# Fitting an antibody to a sulfur carrier protein

The surface this antibody covers is a stretch of beta strands and their neighboring loops, with a helix at one edge. It mixes hydrophobic side chains with polar and charged ones, and belongs to the molybdopterin synthase sulfur carrier subunit from Gammaproteobacteria. Every structure and binding effect described here is computed, not measured.

Target sequence: MVEVLFFARIREQLGVDRLSLALPSAPINLQQFKQYLIENNDPSWAEVLLADNVVKAVNQEVVDDNHCLSEGDEIAFFPPVTGG

Starting antibody Fv: VH: EVQLLESGGGLVQPGGSLRLSCAASGFTIGFYYLSWVRQAPGKGLEWVSSIENLTDDIYYADSVKGRFTISRDNSKNTLYLQMNSLRAEDTAVYYCARLAGPLSPDDGDNNVWGQGTTVTVSS VL: QAVLTQPASLSASPGASASLTCTLRSGISVGKKSIYWYQQKPGSPPQYLLRYKSDSLKQQGSGVPSRFSGSKDASANAGILLISGLQSEDEADYYCMINHLWDQVFGGGTKLTVL

The predicted pose of the binder on its target:
């Protein structure tokens, strides 16, 4: 099982704050995983999750879309940091 | 130097309310993940609530949801904890802390604790 | 089931080593978490010691002696705080902490006695 957390405007735009699900395949990278989420939820998720300014973290480390996922991962989507 | 100073603790009856303050100096609180952590007499540390600097998202431990409210006032550089419907099990020293959060990978040098303020809930 | 479990107490002799464990609940992998360690002496607030995620992702707290170190035991699903060359001032309570989902989670703490 992996945990997917949505923060701030990402949560608001998607209408959900958390998902708990099995990875659909192995190996799978974050790009493929985002596509899976879009396909298994609403098409409007594409505009939110694929936006250039969405930050992705796995286990509290910022990653790019090529990052491979594994069981027990905690995956976060959030907006970029803005200065105070 | 970086400091956190809690105030507002005291003796209160069950069902009462109390507001804790945490004055920060040496840094701007709006740029950091901030937490309240409590410690009952002779017991361990228990996370209470946090406010996320990046998103202003607010999180609570289940034991305090609906009764406690975290907030901050950036113009006063101060974090608050409003505690309502207090119970005997809320008796503790309450610490204000600057800790690493789930979204802000911190290098640990930002781990800062206040001296604590004591809340006693007793008839 | 507690998210983090620490033994309530541990005793060791001056000059020896103490190995303090912080065991994660089944279903949460220690390999995916940064483990934060804190020392607390009577009447004082906790003080940060170090964090450990891996040998390449670790950090010693400012002014914390190198005889304090972090590691993990993957087979036990546990974070480890090692204190070598124990001194009387190391007698304290020790807490581990992780960020898990939305929460900051502390272990129950270990009282270390140096006899």
């Amino acid at each position: 099982m992996v945990e997917v957390l949505f923060f701030a405007r990402i949560r608001e735009q998607l209408g959900v704050d958390r998902l708990s699900l099995a990875l659909p395949s192995a190996p799978i990278n974050l790009q493929q995983f985002k596509q899976y989420l879009i396909e298994n939820n609403d098409p409007s998720w594409a505009e939110v999750l694929l936006a250039d300014n969405v930050v992705k973290a796995v286990n509290q480390e910022v990653v790019d879309d090529n990052h491979c996922l594994s069981e027990g991962d905690e995956i976060a989507f959030f907006p970029p940091v803005t200065g105070g | 130097e970086v400091q956190l100073l809690e105030s507002g603790g005291g003796l209160v009856q069950p069902g009462g309310s109390l507001r804790l303050s945490c004055a920060a100096s040496g840094f701007t609180i709006g740029f950091y993940y901030l937490s309240w952590v409590r410690q009952a007499p002779g017991k361990g540390l228990e996370w209470v609530s946090s406010i996320e600097n990046l998103t202003d998202d607010i999180y609570y431990a289940d034991s305090v949801k609906g009764r406690f409210t975290i907030s901050r006032d950036n113009s006063k550089n101060t974090l608050y904890l409003q505690m309502n419907s207090l119970r005997a099990e809320d008796t503790a020293v309450y610490y204000c802390a600057r800790l690493a959060g789930p979204l802000s990978p911190d290098d640990g040098d930002n781990n800062v604790w206040g001296q604590g303020t004591t809340v006693t809930v007793s008839s | 089931q507690a998210v983090l479990t620490q033994p309530a107490s541990l005793s060791a002799s001056p000059g020896a080593s103490a190995s303090l464990t912080c065991t994660l609940r089944s279903g949460i992998s220690v390999g995916k978490k940064s483990i934060y360690w804190y020392q607390q002496k009577p009447g004082s607030p906790p003080q940060y010691l170090l964090r450990y995620k891996s040998d390449s992702l670790k950090q010693q707290g400012s002014g914390v002696p190198s005889r304090f170190s972090g590691s993990k035991d993957a087979s036990a699903n546990a974070g480890i705080l090692l204190i070598s060359g124990l001194q009387s001032e190391d007698e304290a309570d020790y807490y581990c902490m992780i960020n898990h989902l939305w929460d900051q989670v502390f272990g129950g703490g270990t009282k270390l006695t140096v006899l």

The prefixes H: and L: mark the antibody's heavy and light chains, and unprefixed residues belong to the target. Numbering runs sequentially along each chain, without an antibody scheme. Each mutant is built from the running best, initially the starting design, and compared with it.

## Mutant 1

The light chain takes arginine in place of L:Lys33, isoleucine in place of L:Lys53 and phenylalanine in place of L:Leu101. The lysines form salt bridges with Glu74 and Glu61, respectively, while the leucine rests against Glu3 and Glu74. Does this mutant enhance binding?

Result: No, it reduces predicted binding. No reliable pose emerges, so although isoleucine cannot form a salt bridge, no single replacement can be blamed.

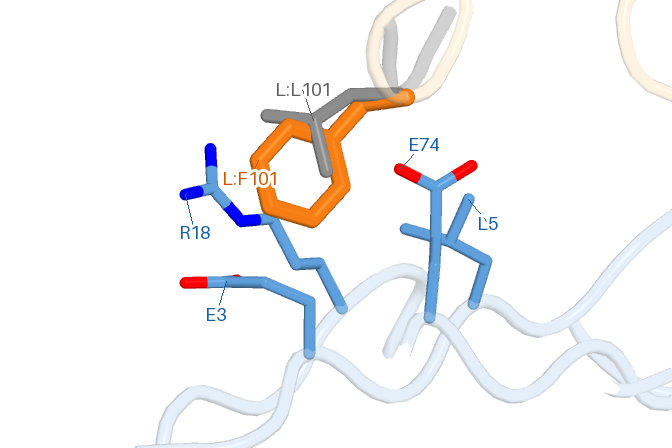
Phenylalanine (orange) in place of L:Leu101 (gray), overlaid on the earlier pose, with target residues Glu3, Leu5, Arg18 and Glu74 (blue). The close-ups each come from a single predicted structure, whose polar contacts are dashed; some don't hold up in repeat predictions, and the text doesn't count them.

## Mutant 2

This mutant has proline in place of H:Leu54, isoleucine in place of H:Leu103 and arginine in place of L:Leu101. The first leucine touches Val81, the second Phe7 and Phe78, and the third Glu3 and Glu74. Stronger binder, weaker binder or no change?

Result: A weaker binder, by prediction. The complex is too uncertain for its contacts to explain why.

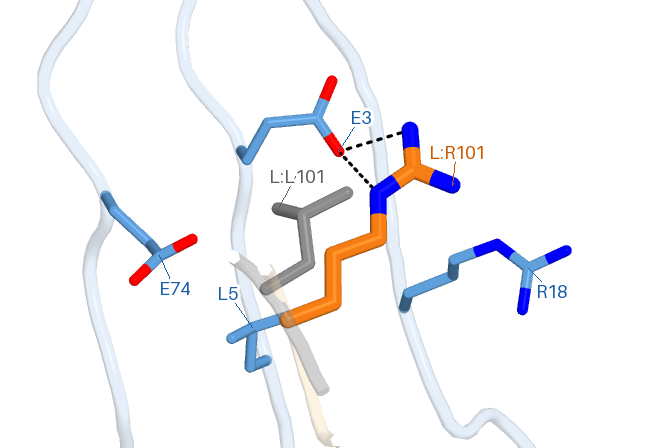
Arginine in place of L:Leu101, with Glu3, Leu5, Arg18 and Glu74.

## Mutant 3

In CDR-L2, lysine goes in place of L:Leu57, which only grazes Glu61. What is this likely to do to binding?

Result: Likely enhance it, and this becomes the running best. The lysine lies against Glu61 and forms a salt bridge, so charge pairing is a plausible reason. Elsewhere, L:Lys32 gains a hydrogen bond to the Glu71 backbone, and H:Phe31 loosens its contact with Gly84.

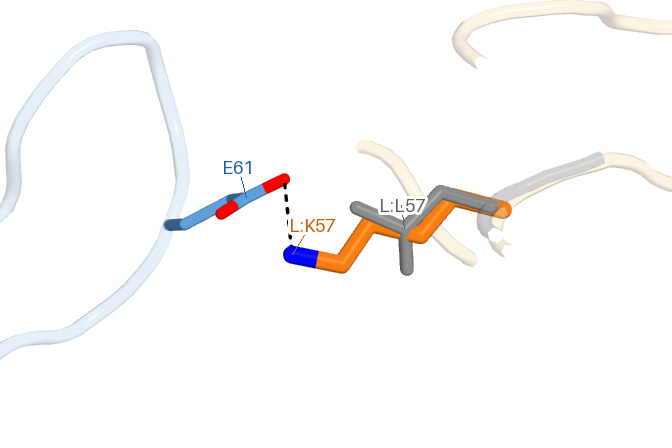
Lysine in place of L:Leu57, with Glu61.

## Mutant 4

Here phenylalanine goes in place of H:Leu103, arginine in place of L:Lys32 and leucine in place of L:Asn99. The old residues respectively contact Phe7 and Phe78, engage Asn59 and the Ser70–Asp73 loop, and make a backbone hydrogen bond to Gln60. Does this mutant bind more tightly than the running best?

Result: No, computed binding is weaker. Without a trustworthy pose, the cause stays open.

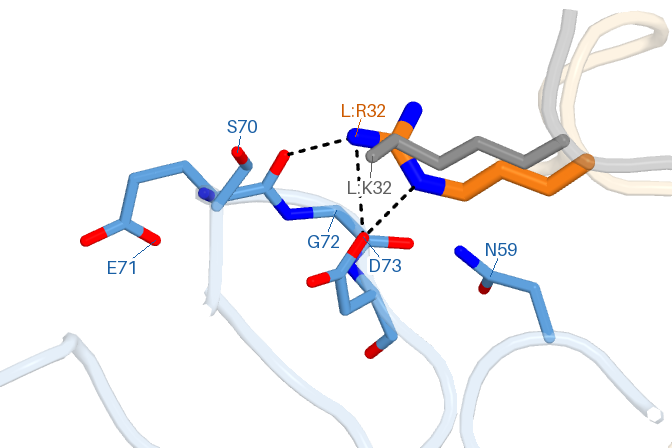
Arginine in place of L:Lys32, with Asn59 and Ser70 through Asp73.

## Mutant 5

CDR-L3 takes phenylalanine in place of L:Trp102, which lies against Leu5, Phe7, Asp17 and Arg18. Is this harmful or helpful to the complex?

Result: Helpful, with a large predicted gain, and the replacement is kept. Phenylalanine retains Leu5, Phe7 and Asp17 but gives up Arg18. The smaller ring may fit more comfortably, though the contacts alone do not explain so large an effect.

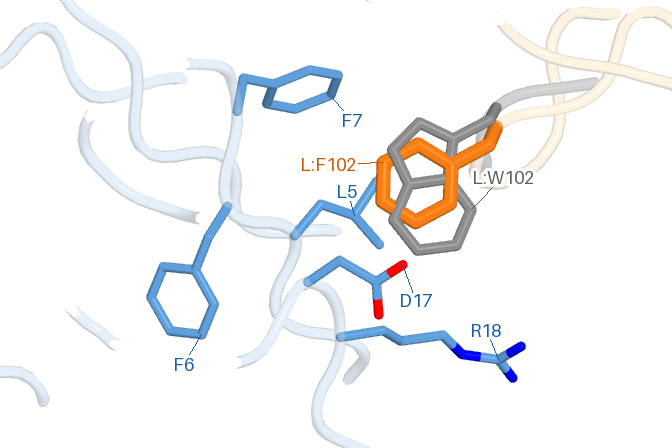
Phenylalanine in place of L:Trp102, with Leu5, Phe7, Asp17 and Arg18.

## Mutant 6

In CDR-H3, valine goes in place of H:Ser104, which has no consistent target contact. Is it tolerated without loss of affinity?

Result: Yes, with predicted affinity about unchanged, and the running best stands. Valine reaches Phe78, while the H:Pro102 backbone gains a hydrogen bond to Gln60 and the L:Asn99 backbone loses its own. These shifts may roughly cancel.

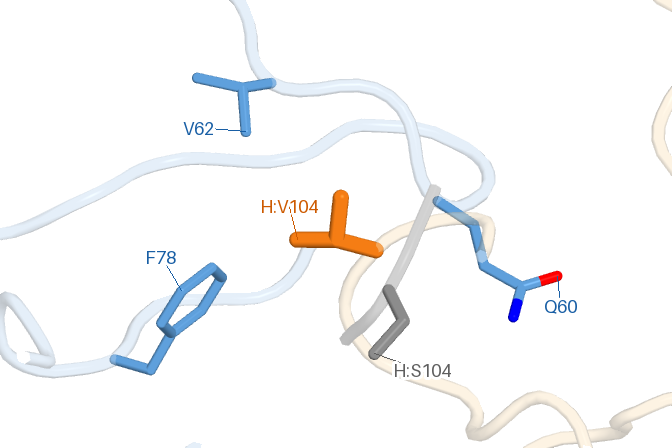
Valine in place of H:Ser104, with Gln60, Val62 and Phe78.

## Mutant 7

Serine goes in place of L:Phe102, the CDR-L3 ring covering Leu5, Phe7 and Asp17. Does this enhance binding?

Result: No, it sharply reduces modelled binding. Serine merely brushes Arg18, and H:Pro105 loses its packing against Gln60. A small polar side chain probably leaves the hydrophobic Leu5 and Phe7 poorly covered.

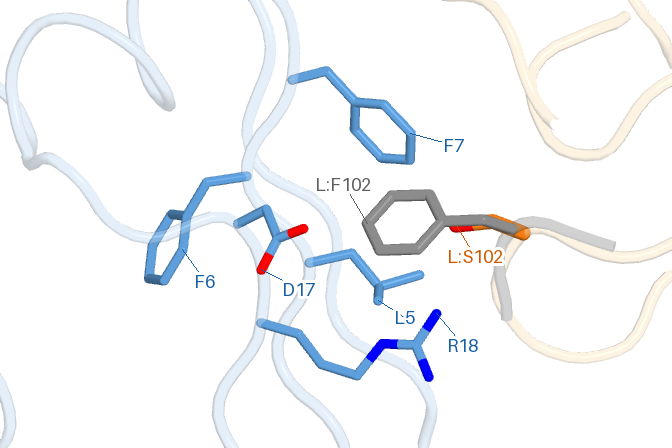
Serine in place of L:Phe102, with Leu5, Phe7, Asp17 and Arg18.

## Mutant 8

Arginine in place of L:Lys32 now comes alone. This CDR-L1 lysine touches Asn59 and Gly72, hydrogen-bonds to Ser70 and the Glu71 backbone, and pairs with Asp73. Which bin fits: stronger, weaker or unchanged?

Result: Weaker predicted binding, so lysine stays. Arginine keeps the salt bridge but trades the Ser70 hydrogen bond for one to the Gly72 backbone, and L:His100 loses its bond to Glu74. Since the charge is the same, this loop seems sensitive to side-chain shape.

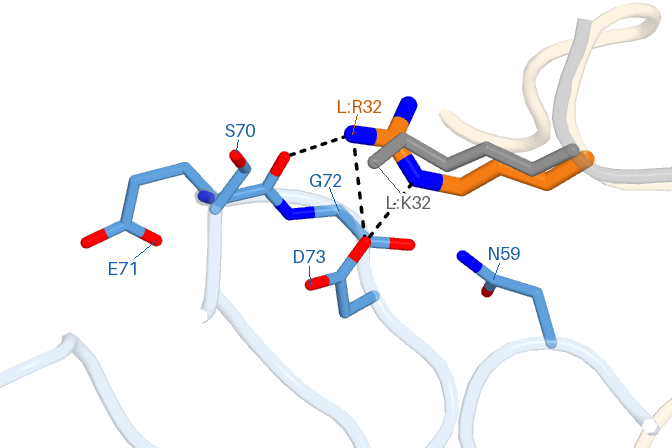
Arginine in place of L:Lys32, with Asn59 and Ser70 through Asp73.

## Mutant 9

CDR-H1 takes aspartate in place of H:Phe31, which now only skims Gly84. What is the likely effect on binding?

Result: It likely improves, giving a new running best. Aspartate finds no lasting partner on the target, and the L:Asn99 backbone loses its bond to Gln60, so the contacts do not explain the gain. Perhaps a polar residue better suits a position with so little to pack against.

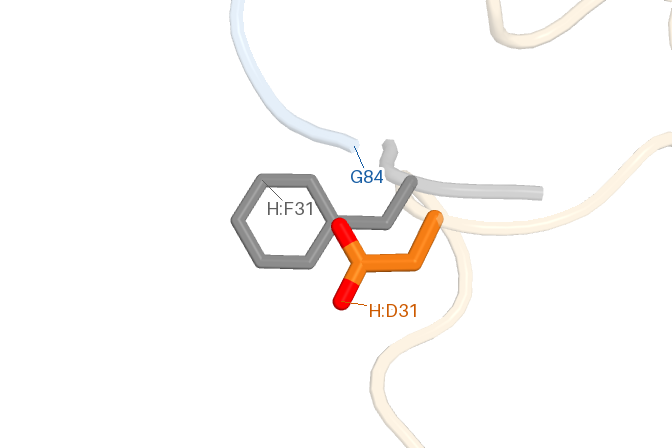
Aspartate in place of H:Phe31, with Gly84.

## Mutant 10

Tryptophan returns in place of L:Phe102, which sits on Leu5, Phe7 and Asp17. Does this mutant bind more tightly than the running best?

Result: No, predicted binding is far weaker. Tryptophan touches the same residues, while L:Lys32 loses its bond to the Glu71 backbone. Together with mutants 5 and 7, this suggests a site that needs covering but accommodates the larger ring poorly.

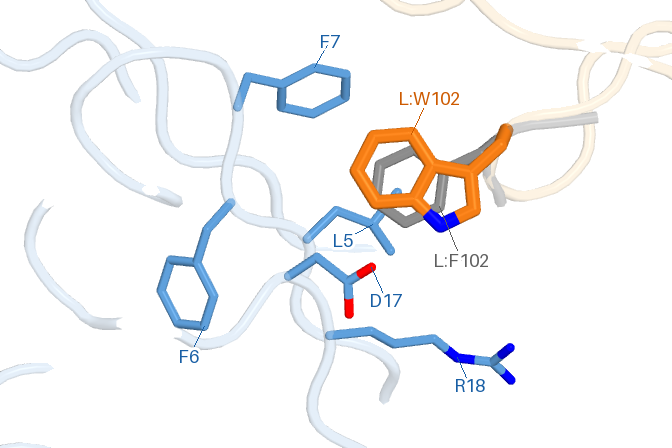
Tryptophan in place of L:Phe102, with Leu5, Phe7, Asp17 and Arg18.

## Mutant 11

CDR-H3 takes valine in place of H:Pro102, valine in place of H:Ser104 and aspartate in place of H:Pro105. The first proline grazes Gln60, the second leans on it, and the serine has no steady partner. Is the combination harmful or helpful?

Result: Helpful in the prediction, and all three carry forward. The backbones of H:Val102 and H:Asp105 hydrogen-bond to Gln60, while H:Val104 lightly touches Gln60, Val62 and Phe78. Replacing prolines frees backbone NH groups and relaxes the loop, which may outweigh placing aspartate near the similarly charged Glu61. No single replacement can claim the credit.

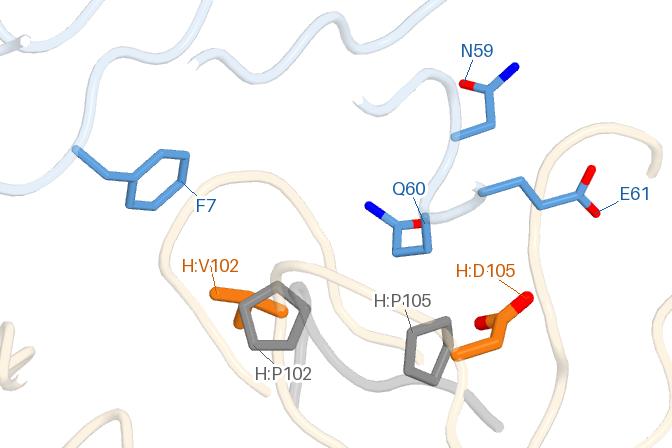
Aspartate in place of H:Pro105 and valine in place of H:Pro102, with Phe7, Asn59, Gln60 and Glu61.

## Mutant 12

Lysine goes in place of H:Leu103, which nestles against Phe7 and Phe78 from CDR-H3. Is it tolerated without loss of affinity?

Result: Yes, computed affinity is essentially unchanged, though the running best keeps leucine. Lysine contacts the same rings, and H:Val102 now meets Phe7. Lysine's hydrocarbon stem can probably stand in for leucine.

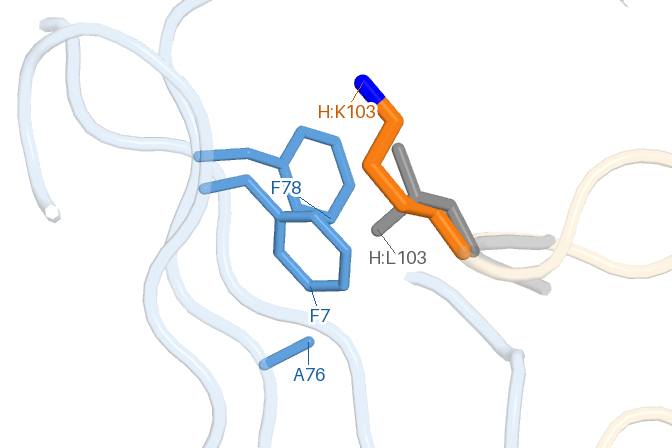
Lysine in place of H:Leu103, with Phe7, Ala76 and Phe78.

## Mutant 13

CDR-L3 takes proline in place of L:Leu101, which now touches Glu3, Arg18 and Glu74 and hydrogen-bonds to Glu74 through its backbone. Does this enhance binding?

Result: No, it greatly reduces predicted binding. Proline touches Leu5 and Glu74 but loses the backbone bond. The bonds from L:His100 to Glu74 and H:Val102 to Gln60 also vanish. Proline's missing NH and rigid ring likely disturb the loop's fit.

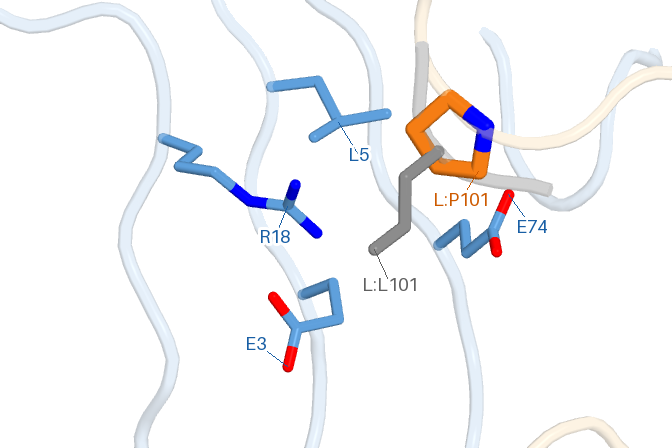
Proline in place of L:Leu101, with Glu3, Leu5, Arg18 and Glu74.

## Mutant 14

In CDR-H2, tryptophan goes in place of H:Leu54, which rests on Val81. Stronger binder, weaker binder or no change?

Result: No appreciable change is predicted, so leucine stays. Tryptophan keeps Val81 and also reaches Phe78, but the extra contact apparently adds little.

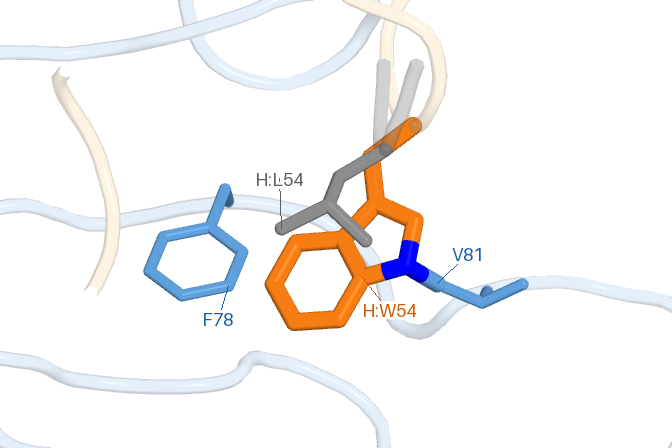
Tryptophan in place of H:Leu54, with Phe78 and Val81.

## Mutant 15

Arginine goes in place of H:Tyr59, a CDR-H2 residue that lies against Phe7. What is this likely to do to binding?

Result: Likely diminish it, by a wide margin. Arginine makes only glancing contact with Leu5 and Phe7. H:Thr55 and H:Asp57 shift from Ala8 to Phe7, breaking the aspartate's hydrogen bond to the Ala8 backbone. The tyrosine ring probably both covers Phe7 and positions its neighbors.

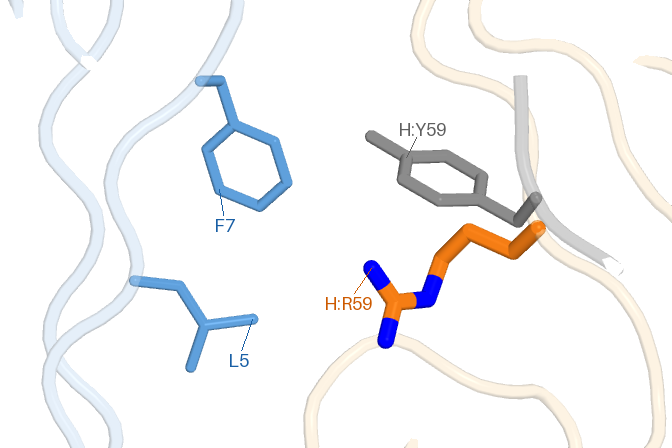
Arginine in place of H:Tyr59, with Leu5 and Phe7.

## What this target wants from a binder

The best design overall is mutant 11, predicted to bind far better than the start. It carries the replacements L:Lys57, L:Phe102, H:Asp31, H:Val102, H:Val104 and H:Asp105.

Final sequence: VH: EVQLLESGGGLVQPGGSLRLSCAASGFTIGDYYLSWVRQAPGKGLEWVSSIENLTDDIYYADSVKGRFTISRDNSKNTLYLQMNSLRAEDTAVYYCARLAGVLVDDDGDNNVWGQGTTVTVSS VL: QAVLTQPASLSASPGASASLTCTLRSGISVGKKSIYWYQQKPGSPPQYLLRYKSDSKKQQGSGVPSRFSGSKDASANAGILLISGLQSEDEADYYCMINHLFDQVFGGGTKLTVL

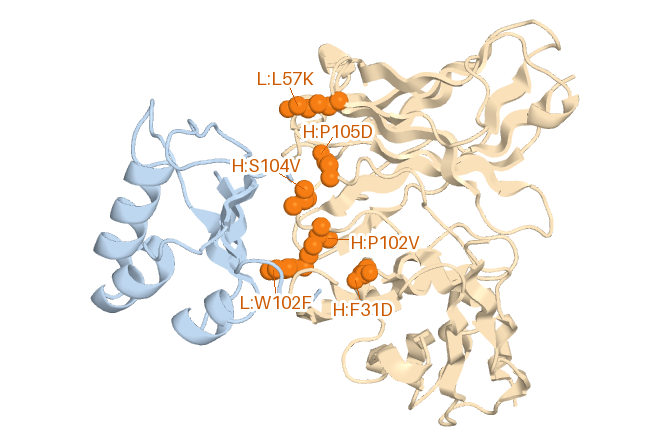
The final complex, with the target pale blue, the antibody pale orange and side chains that differ from the start as orange spheres.

Over the hydrophobic patch of Leu5, Phe7 and Phe78, the predictions favor well-fitted rings: phenylalanine at L:102 and tyrosine at H:59. Leucine and lysine serve about equally at H:103, and extra bulk at H:54 brings no clear benefit.

Along the acidic surface, they favor lysines, with L:Lys32 at Asp73 and L:Lys57 at Glu61. L:Lys33 and L:Lys53 also pair with glutamates, though neither is tested alone. Backbone hydrogen bonds appear important too, linking L:Leu101 to Glu74 and CDR-H3 to Gln60. At the rim, aspartate is preferred to phenylalanine at H:31.

The predictions argue most strongly against serine or tryptophan at L:102, proline at L:101 and arginine at H:59. They also disfavor arginine at L:32, where matching the charge appears to be only part of the fit.